The target is a protein kinase-like domain protein from Cordycipitaceae.

Target sequence: MAYNTLPDVSSAFAAYDKCSGDALAKHLMRDLFRTHNVQGTFGLVLLHRHCLLSTGERMTAMRGAKSPAPSQLGDPAVWRVNMADGRMIPVEFALEAGEVDWRDLRLQVFVKEFLALLIEHHAHKHFGLCLYPGDGYPGHIEVTDGRSTVGLSPDEAHTLPPGDLREAAWFYSNDHLERGYKNYCFNSRQ

Starting nanobody, numbered sequentially along the chain: QVQLVETGGGLVQAGGSLRLSCAASGSTFRIDEIGWFRQAPGKEREFVATIFSRNGSTYYADSVKGRFTISRDNGKNMVYLQMHSLKPEDTAIYYCAAEVPDPDNPPKSYSYWGQGTQVTVSS

Predicted complex (target, then binder):
């Protein structure tokens, strides 16, 4: 079960710091996404899990929250790259996300370069791709709630207990001086 | 609010060295990164180098790798750009900029900018 191979939130944050994730996520990947003109299709995501799935489950986004769901529910929405063969392995799903045609030659070139960049920075286990959520997306704060997540709006950040609030997904702008929108992940107890 | 002031610009011959300083004041504890940008006449402002607050890691534009070094004071209120092997094409106004993360206004890349300092490299 590919989702269960992902690091938990704390381990994902630690991996980000160890691989110099700031430079990778805020500069290198932005340049790569813009070069291939995929910022309207994908974002970069820090791979992490909020729970362990049972047999017959998949993590599926529904109305801004993610929960374990039956394994046939939803379309692929978050992928990790398989280092051995360059295939995109779905790890999260979303209702009515549509399908990505990974046979598209432009996408094949992008994925090859994406994987090469990750390997160069020892980060192929730490970052993946997610679907671009659409224009006007304001970003969200992801909070683990049992086996599910709850999405808070950015202006609700002050309601959180003490913890670690970190960037966990990056959606790049066409403007070269703008970083674009971000999702955040909250990890309580720190 | 954060205020940024650049100093250290001037005229230098090609092959020479110069060190720029960026002094940050105000609510500096919120700064996620401080970087340097430059703008030559008639050209777009371009990225030069940055240093991140979290772990002090750095990132450089390809055009300056190996020649420029960004560093910071242990107090994290001063950032330096040490420039070596300067070329006429390095002539520009150099700006420091700070990013302050703001979940309520996520589109912004750099929230605060200094007024800039002129660097002129003569041949």
């Amino acid at each position: 079960m590919a989702y269960n191979t992902l690091p938990d939130v704390s381990s994902a944050f630690a991996a980000y710091d160890k691989c110099s994730g700031d430079a990778l996520a805020k500069h290198l990947m932005r340049d790569l996404f813009r070069t291939h003109n995929v910022q309207g299709t994908f974002g970069l995501v820090l791979l992490h899990r909020h729970c362990l799935l049972s047999t017959g489950e998949r993590m599926t986004a529904m109305r801004g929250a993610k929960s374990p769901a039956p394994s046939q529910l939803g379309d692929p929405a978050v992928w990790r790259v398989n280092m051995a063969d360059g295939r995109m392995i779905p790890v999260e799903f979303a209702l009515e996300a549509g399908e990505v045609d990974w046979r598209d030659l432009r996408l094949q070139v992008f994925v090859k370069e994406f994987l090469a960049l990750l390997i160069e920075h020892h980060a192929h286990k730490h970052f993946g791709l997610c679907l671009y959520p659409g224009d006007g997306y304001p970003g969200h704060i992801e909070v683990t709630d049992g086996r599910s997540t709850v999405g808070l709006s950015p202006d609700e950040a002050h309601t959180l207990p003490p913890g670690d609030l970190r960037e966990a997904a990056w959606f790049y702008s066409n403007d070269h001086l703008e970083r674009g929108y971000k999702n955040y992940c909250f990890n309580s107890r720190q | 609010q954060v205020q940024l002031v650049e100093t250290g610009g001037g005229l230098v011959q090609a092959g020479g060295s110069l060190r720029l300083s960026c002094a940050a004041s105000g609510s500096t504890f919120r700064i996620d990164e401080i970087g340097w940008f430059r703008q030559a006449p008639g050209k777009e402002r371009e990225f030069v180098a940055t240093i991140f607050s979290r772990n002090g890691s750095t990132y450089y534009a390809d055009s300056v790798k190996g020649r420029f070094t960004i560093s910071r004071d242990n107090g994290k209120n001063m950032v330096y750009l040490q420039m070596h092997s300067l070329k006429p094409e390095d002539t520009a106004i150099y700006y420091c900029a700070a990013e302050v993360p703001d979940p309520d206004n996520p589109p912004k890349s750099y929230s605060y900018w200094g007024q800039g300092t002129q660097v002129t490299v003569s041949s």

All structures and binding outcomes described here come from computation, and none has been measured.

The first step is R54→S in the binder's CDR2. R54 forms salt bridges with the target's D17 and D22 and rests against target R166, despite their shared charge. The mutation is predicted to diminish binding, and the variant has no reliable placement on the target. Serine is short and neutral, so it probably cannot replace arginine's attraction to the aspartates. The starting design remains the template, the best design so far and the one on which each step builds.

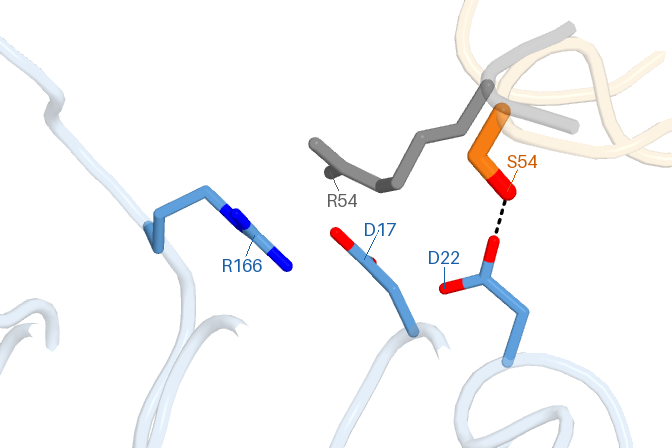
R54→S beside target D17, D22 and R166, with the old side chain in gray, the new one in orange and target residues in blue. Here and below, any dashes link polar atoms that lie close in one sampled model; only those that persist from model to model count as bonds in the text.

Step 2 combines E99→L and K108→N in the binder's CDR3. E99 pairs with target R179 and K182 while lying near the like-charged E167; K108 has no lasting contact. Predicted binding diminishes sharply, and the position of the nanobody becomes uncertain. Removing an acid from a largely basic patch is the likelier cause, although neither mutation is tested alone.

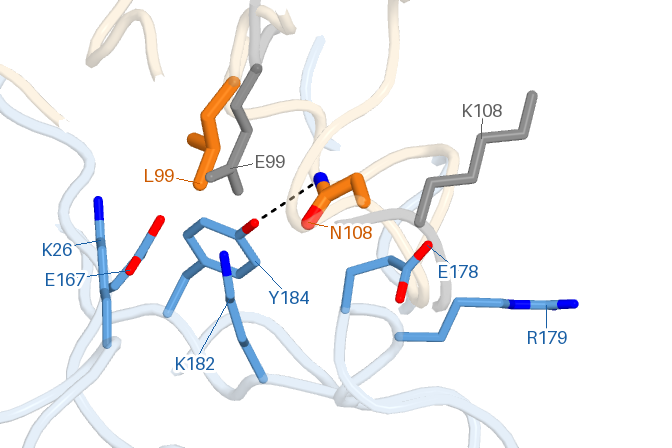
E99→L and K108→N with target residues including E167, R179 and K182.

Step 3 makes E33→L in CDR1, where the binder's glutamate forms a salt bridge with target R179. This single mutation is predicted to diminish binding greatly, leaving no well-defined complex. Leucine is fairly close to glutamate in size but can neither pair with a charge nor accept a side-chain hydrogen bond, which suggests that polarity matters here.

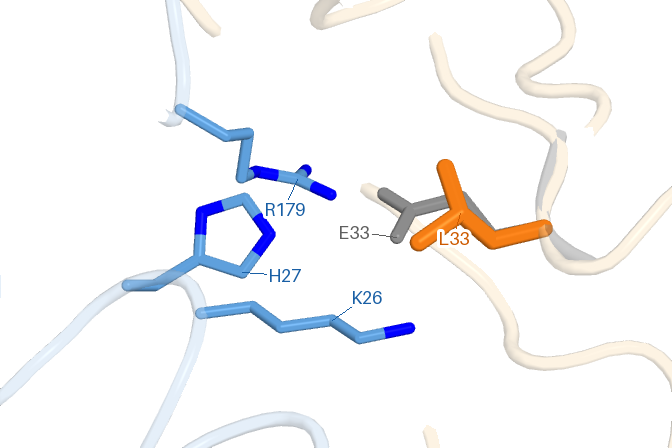
E33→L, laid onto the template's pose, with target K26, H27 and R179.

In step 4, the binder receives E33→M and R54→W. E33 pairs with target R179, while R54 pairs with target D17 and D22 and leans on R166. A large drop in binding is predicted, with no dependable docking arrangement. Methionine and tryptophan offer bulk but no charge, so the loss of salt bridges at either position could be responsible.

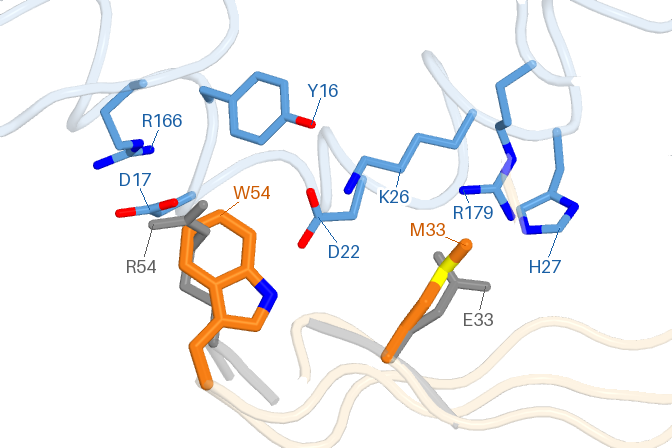
E33→M and R54→W, laid onto the template's pose, with target residues including D17, D22, R166 and R179.

Step 5 pairs Y59→W in CDR2 with D104→S in CDR3. The binder's Y59 lies against A23, H27 and L28 on a target helix, and its D104 touches target D155. Binding is predicted to stay about the same. W59 keeps H27 and L28 but loses A23, S104 makes a backbone-to-backbone hydrogen bond with target P154, and binder P103 gains contact with target I141. Both mutations may be tolerated, or a gain may offset a loss. Neither is carried forward.

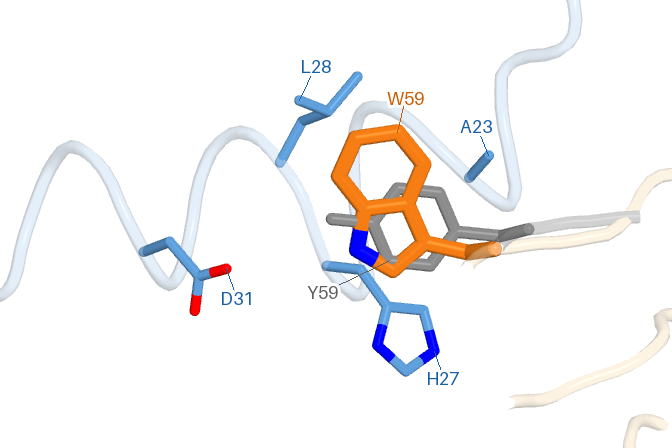
Y59→W with target A23, H27, L28 and D31.

Step 6 is P101→S, at a position in the binder's CDR3 that has no consistent contact with the target. The mutation is predicted to boost binding. S101 forms a hydrogen bond with target Y184, and nearby binder P103 now also touches target A157. Serine supplies a hydroxyl and frees the backbone from proline's ring, and either change could help the loop settle against the target. This variant becomes the template.

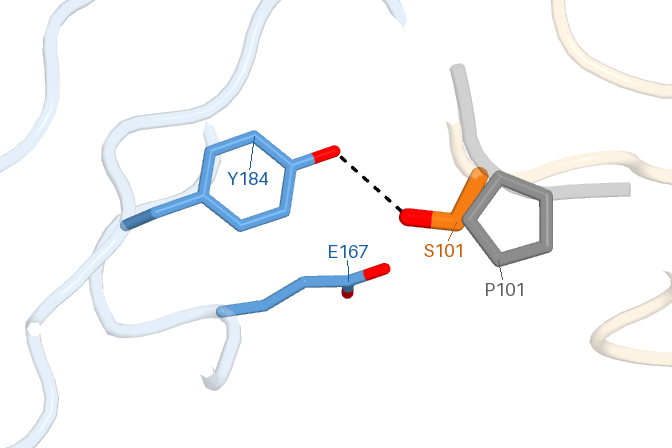
P101→S with target E167 and Y184.

Step 7 introduces R54→E and Y110→L. In the new template, binder R54 pairs with target D17 and contacts R166, while binder Y110 lies against target R179 and hydrogen-bonds to it. Together the mutations are predicted to diminish binding severely, and no trustworthy pose emerges. Glutamate might suit R166, but it would face the acidic D17 and D22. Leucine also lacks tyrosine's ring and hydroxyl, so either mutation could do the damage.

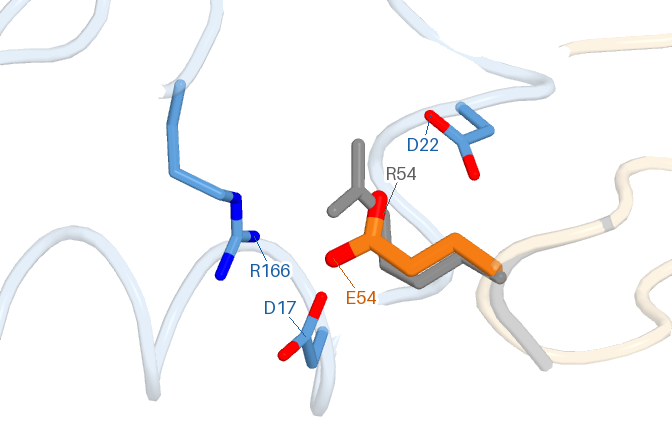
R54→E, laid onto the template's pose, with target D17, D22 and R166.

Step 8 changes two residues in the binder's CDR2, with F52→Q and R54→K. F52 covers target D22, A23 and H27, and R54 sits between target D17 and R166. Predicted binding is much diminished, and the complex is poorly defined. Lysine preserves the positive charge, so that charge alone cannot rescue the pair. The cost may come from losing the aromatic ring at 52, arginine's broad hydrogen-bonding tip at 54, or both.

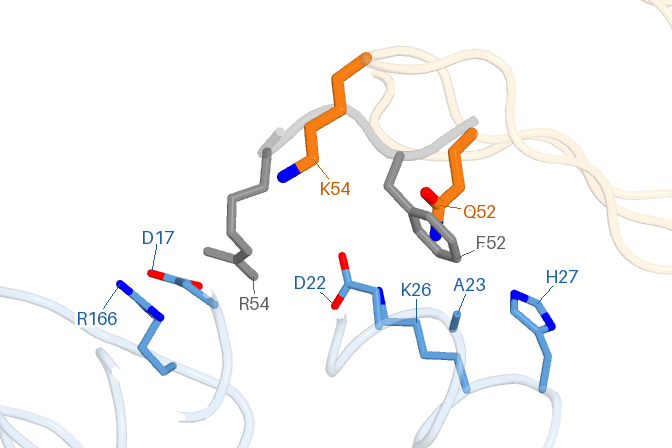
F52→Q and R54→K with target D17, D22, A23, K26, H27 and R166.

Step 9 tries F52→M with D104→N. Binder F52 rests on the target helix at D22, A23 and H27; binder D104 now makes a backbone hydrogen bond with target P154 as well as touching D155. The pair is predicted to diminish binding markedly, with no settled position for the nanobody. Asparagine could in principle keep the backbone bond, so suspicion falls more on methionine, which is hydrophobic but lacks a rigid, flat face.

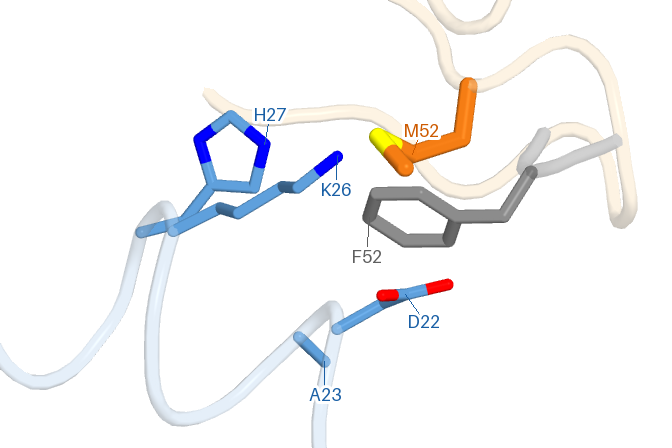
F52→M with target D22, A23, K26 and H27.

Step 10 brings together R54→V and P103→R. Binder R54 contacts target D17 and R166, and binder P103 nestles among target I141, P154, A157, L165 and Y184. The prediction is a steep fall in binding, without a credible pose. Valine cannot form a salt bridge, and arginine puts a long, charged chain into a mostly nonpolar hollow. Both are plausible liabilities.

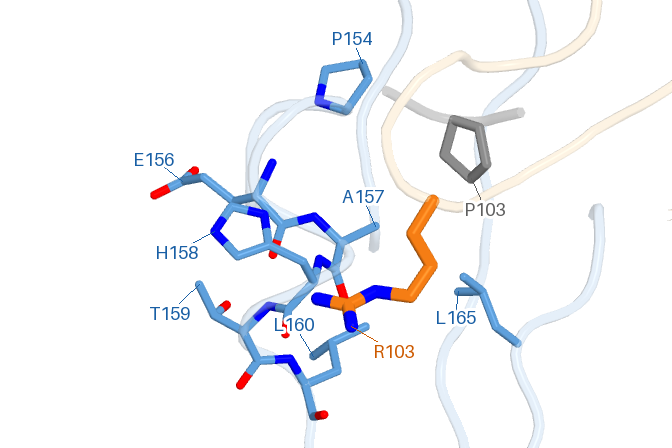
P103→R, laid onto the template's pose, with target residues including P154, A157 and L165.

For step 11, the binder carries F52→L and D104→F. F52 lies over target D22, A23 and H27, and D104 meets target P154 and D155. These mutations are predicted to diminish binding substantially, and the docking is again unresolved. Leucine may cover the helix less well than a ring does, while phenylalanine at 104 may crowd the loop. Every replacement of F52 has come with a second mutation, so its importance remains an inference.

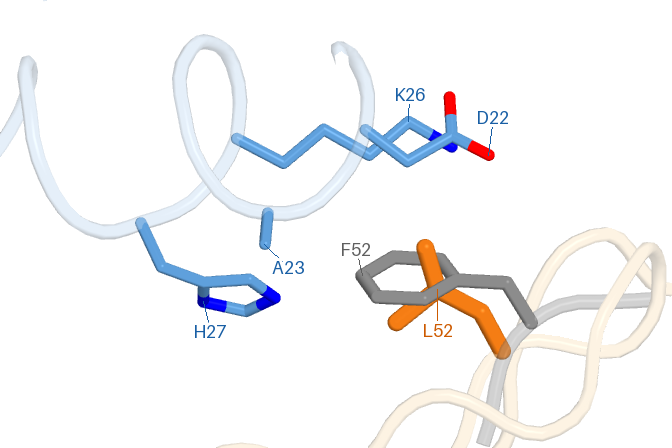
F52→L with target D22, A23, K26 and H27.

Step 12 combines E33→L and Y59→A. Binder E33 now hydrogen-bonds to target H27 in addition to pairing with R179, and binder Y59 covers target A23, H27 and L28. Binding is predicted to diminish greatly, and no clear interface can be assigned. E33→L was already costly alone on the earlier template and may be explanation enough, although alanine would also leave much of the helix patch uncovered.

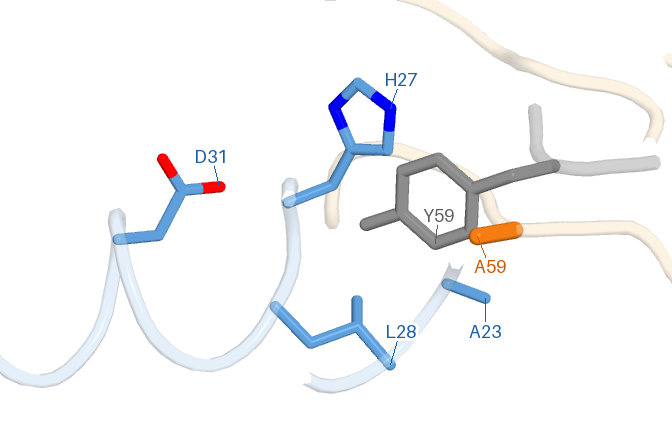
Y59→A with target A23, H27, L28 and D31.

Step 13 makes E33→Y and P103→T. The binder's glutamate engages target H27 and R179, and its proline fills the hollow lined by target I141, P154, A157, L165 and Y184. A large loss of predicted binding follows, along with an uncertain pose. Tyrosine can form hydrogen bonds but has no negative charge, and threonine brings a hydroxyl and a looser backbone to a nonpolar site. Their effects cannot be separated.

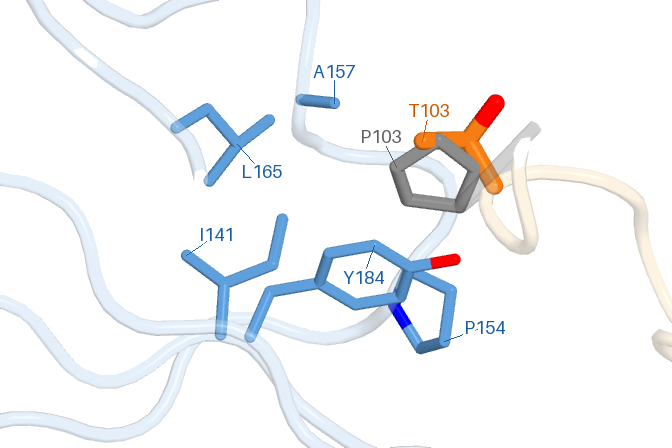
P103→T, laid onto the template's pose, with target I141, P154, A157, L165 and Y184.

In step 14, the mutations are E33→F and D104→Y. Binder E33 contacts target H27 and R179, while binder D104 contacts target P154 and D155. The combination is predicted to diminish binding heavily and yields no convincing complex. As with every other replacement of E33, the carboxylate is gone, which could account for the result whether or not tyrosine fits at 104.

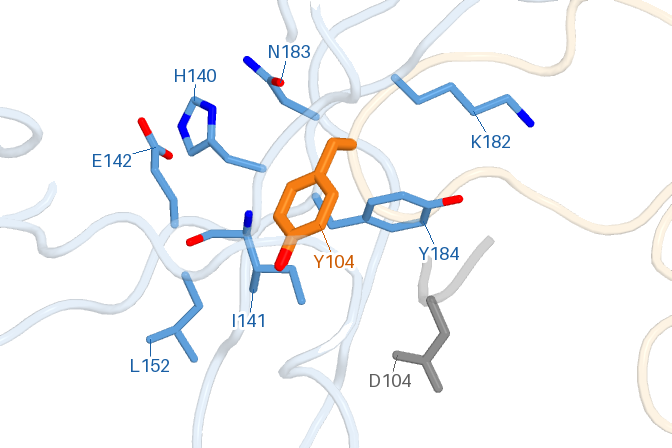
D104→Y, laid onto the template's pose, with target residues including H140, I141, K182 and Y184.

Step 15 pairs T28→I in CDR1 with P107→S in CDR3. Binder T28 makes no persistent contact, and binder P107 only grazes target G180. The pair is predicted to boost binding, and the nanobody shifts on the target. S107 rests against target P154 and hydrogen-bonds to the backbone of target K182, while binder P106 gains packing and a backbone hydrogen bond with target Y184. Framework contacts from binder F37 to target L177 and from binder R45 to target H176 disappear, as does the unfavorable closeness of binder E99 to target E167.

I28 still makes no regular contact, so serine is the likelier contributor, though it is not tested alone. Unlike proline, it has a backbone NH and a hydroxyl to offer the target's strand. Both mutations enter the template.

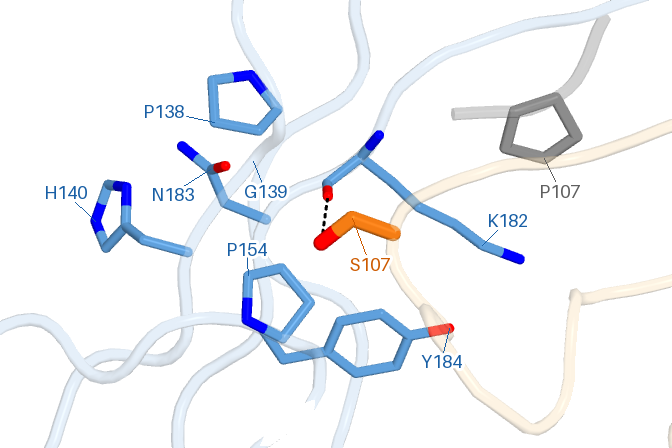
P107→S, with the old binder laid onto the new pose, near target residues including P154, K182 and Y184.

Step 16 is Y59→I alone, at the binder position that covers target A23, H27 and L28. The mutation is predicted to diminish binding sharply. I59 still touches A23 and H27 but no longer reaches L28, and binder F52 also loses its contact with A23. The shorter, branched side chain appears unable to span the patch or support the neighboring packing as an aromatic ring does.

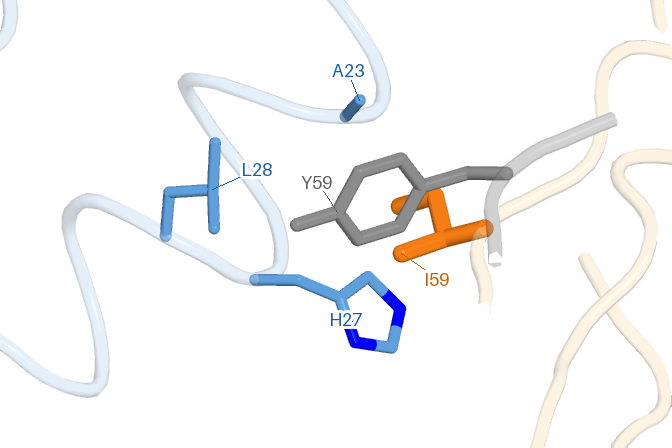
Y59→I with target A23, H27 and L28.

Step 17 makes P106→I and S109→L in the binder's CDR3. P106 touches target P154, A157 and Y184 and has a backbone hydrogen bond to Y184; S109 hydrogen-bonds to target K182. A boost in binding is predicted. I106 gives up A157 but keeps the other contacts. L109 lies against target G180 and K182 and forms a backbone-to-backbone hydrogen bond with G180, while binder N105 gains a hydrogen bond to the backbone of target P138. Added nonpolar surface and closer pairing along the strand probably both help, though neither mutation can be credited alone. Both are carried into the template.

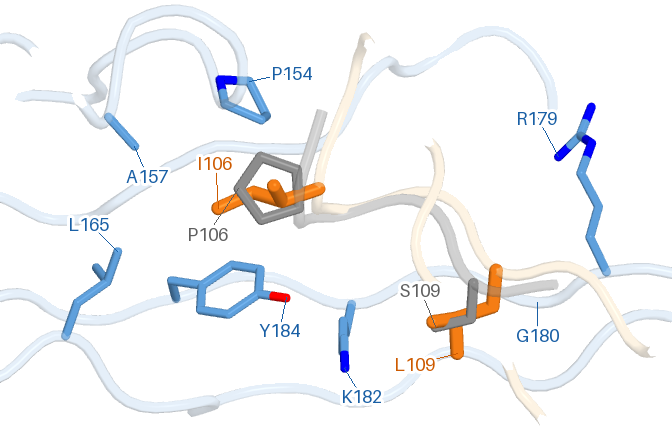
P106→I and S109→L with target residues including P154, G180, K182 and Y184.

Step 18 combines Y59→W and S107→G. Binder Y59 covers target A23, H27 and L28. Binder S107 touches target P154 and bonds to the backbone of target K182 through both its own backbone and its side chain. Predicted binding diminishes greatly, and the pose can no longer be trusted. Glycine removes the hydroxyl and makes the loop more flexible, so it is the stronger suspect. Tryptophan was tolerated in step 5, but with a different partner mutation and before the pose shifted, so it may contribute too.

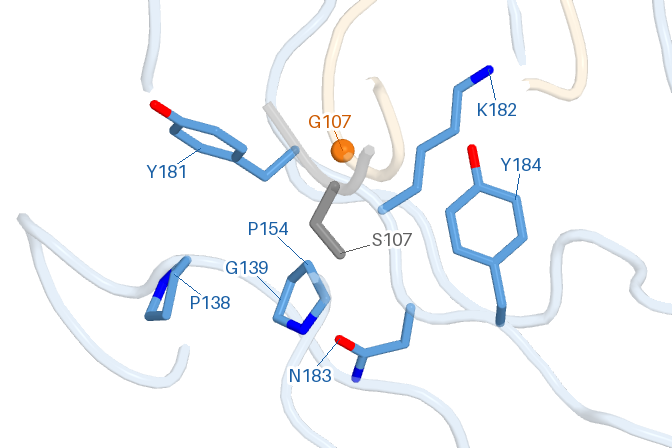
S107→G with target residues including P154, Y181, K182 and Y184.

The best design overall is the template from step 17, which carries T28→I, P101→S, P106→I, S107 in place of P107, and S109→L. It is predicted to bind far better than the starting nanobody, and its modelled interface is well defined.

Its sequence is: QVQLVETGGGLVQAGGSLRLSCAASGSIFRIDEIGWFRQAPGKEREFVATIFSRNGSTYYADSVKGRFTISRDNGKNMVYLQMHSLKPEDTAIYYCAAEVSDPDNISKLYSYWGQGTQVTVSS

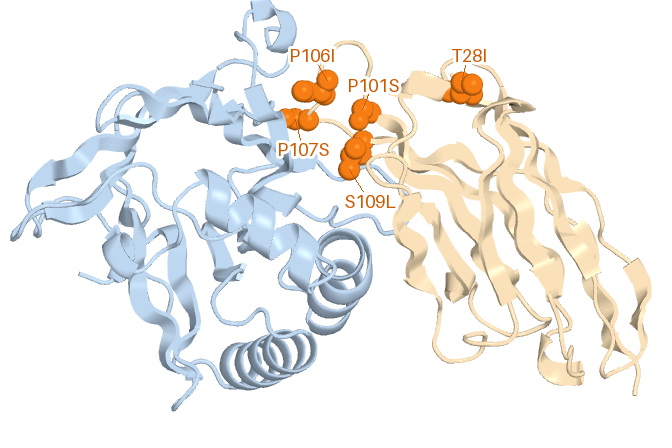
The whole final complex, with the target in pale blue, the binder in pale orange and side chains that differ from the start as orange spheres.

The predictions favor a binder that holds two regions of this target. The first is the helical surface from D22 to L28, where they favor aromatic side chains at binder positions 52 and 59, with F47 and T50 also resting on target H27. The evidence is most direct for Y59. Beside this patch, arginine at binder position 54 reaches target D17 and D22. An acid is favored at binder position 33, where it hydrogen-bonds to target H27, although its early salt bridge with R179 is absent from the final model. Binder D32 adds a salt bridge with target K182.

The second region is the target's stretch from G180 to Y184, together with nearby P138 and P154. Here the predictions favor a CDR3 that makes backbone hydrogen bonds, with asparagine at 105, a small hydroxyl-bearing serine at 107, and hydrophobic side chains at 106 and 109. Each improving step replaces a proline in this loop, but the benefit seems to depend on the site, since both variants that replace P103 fare poorly alongside their other mutations.

The predictions argue against removing the charge at binder position 33 or 54 and against trading the ring at 59 for an aliphatic side chain. On the weaker evidence of paired mutations, they also discourage non-aromatic residues at 52, glycine at 107 and, in the original pose, loss of the acid at 99.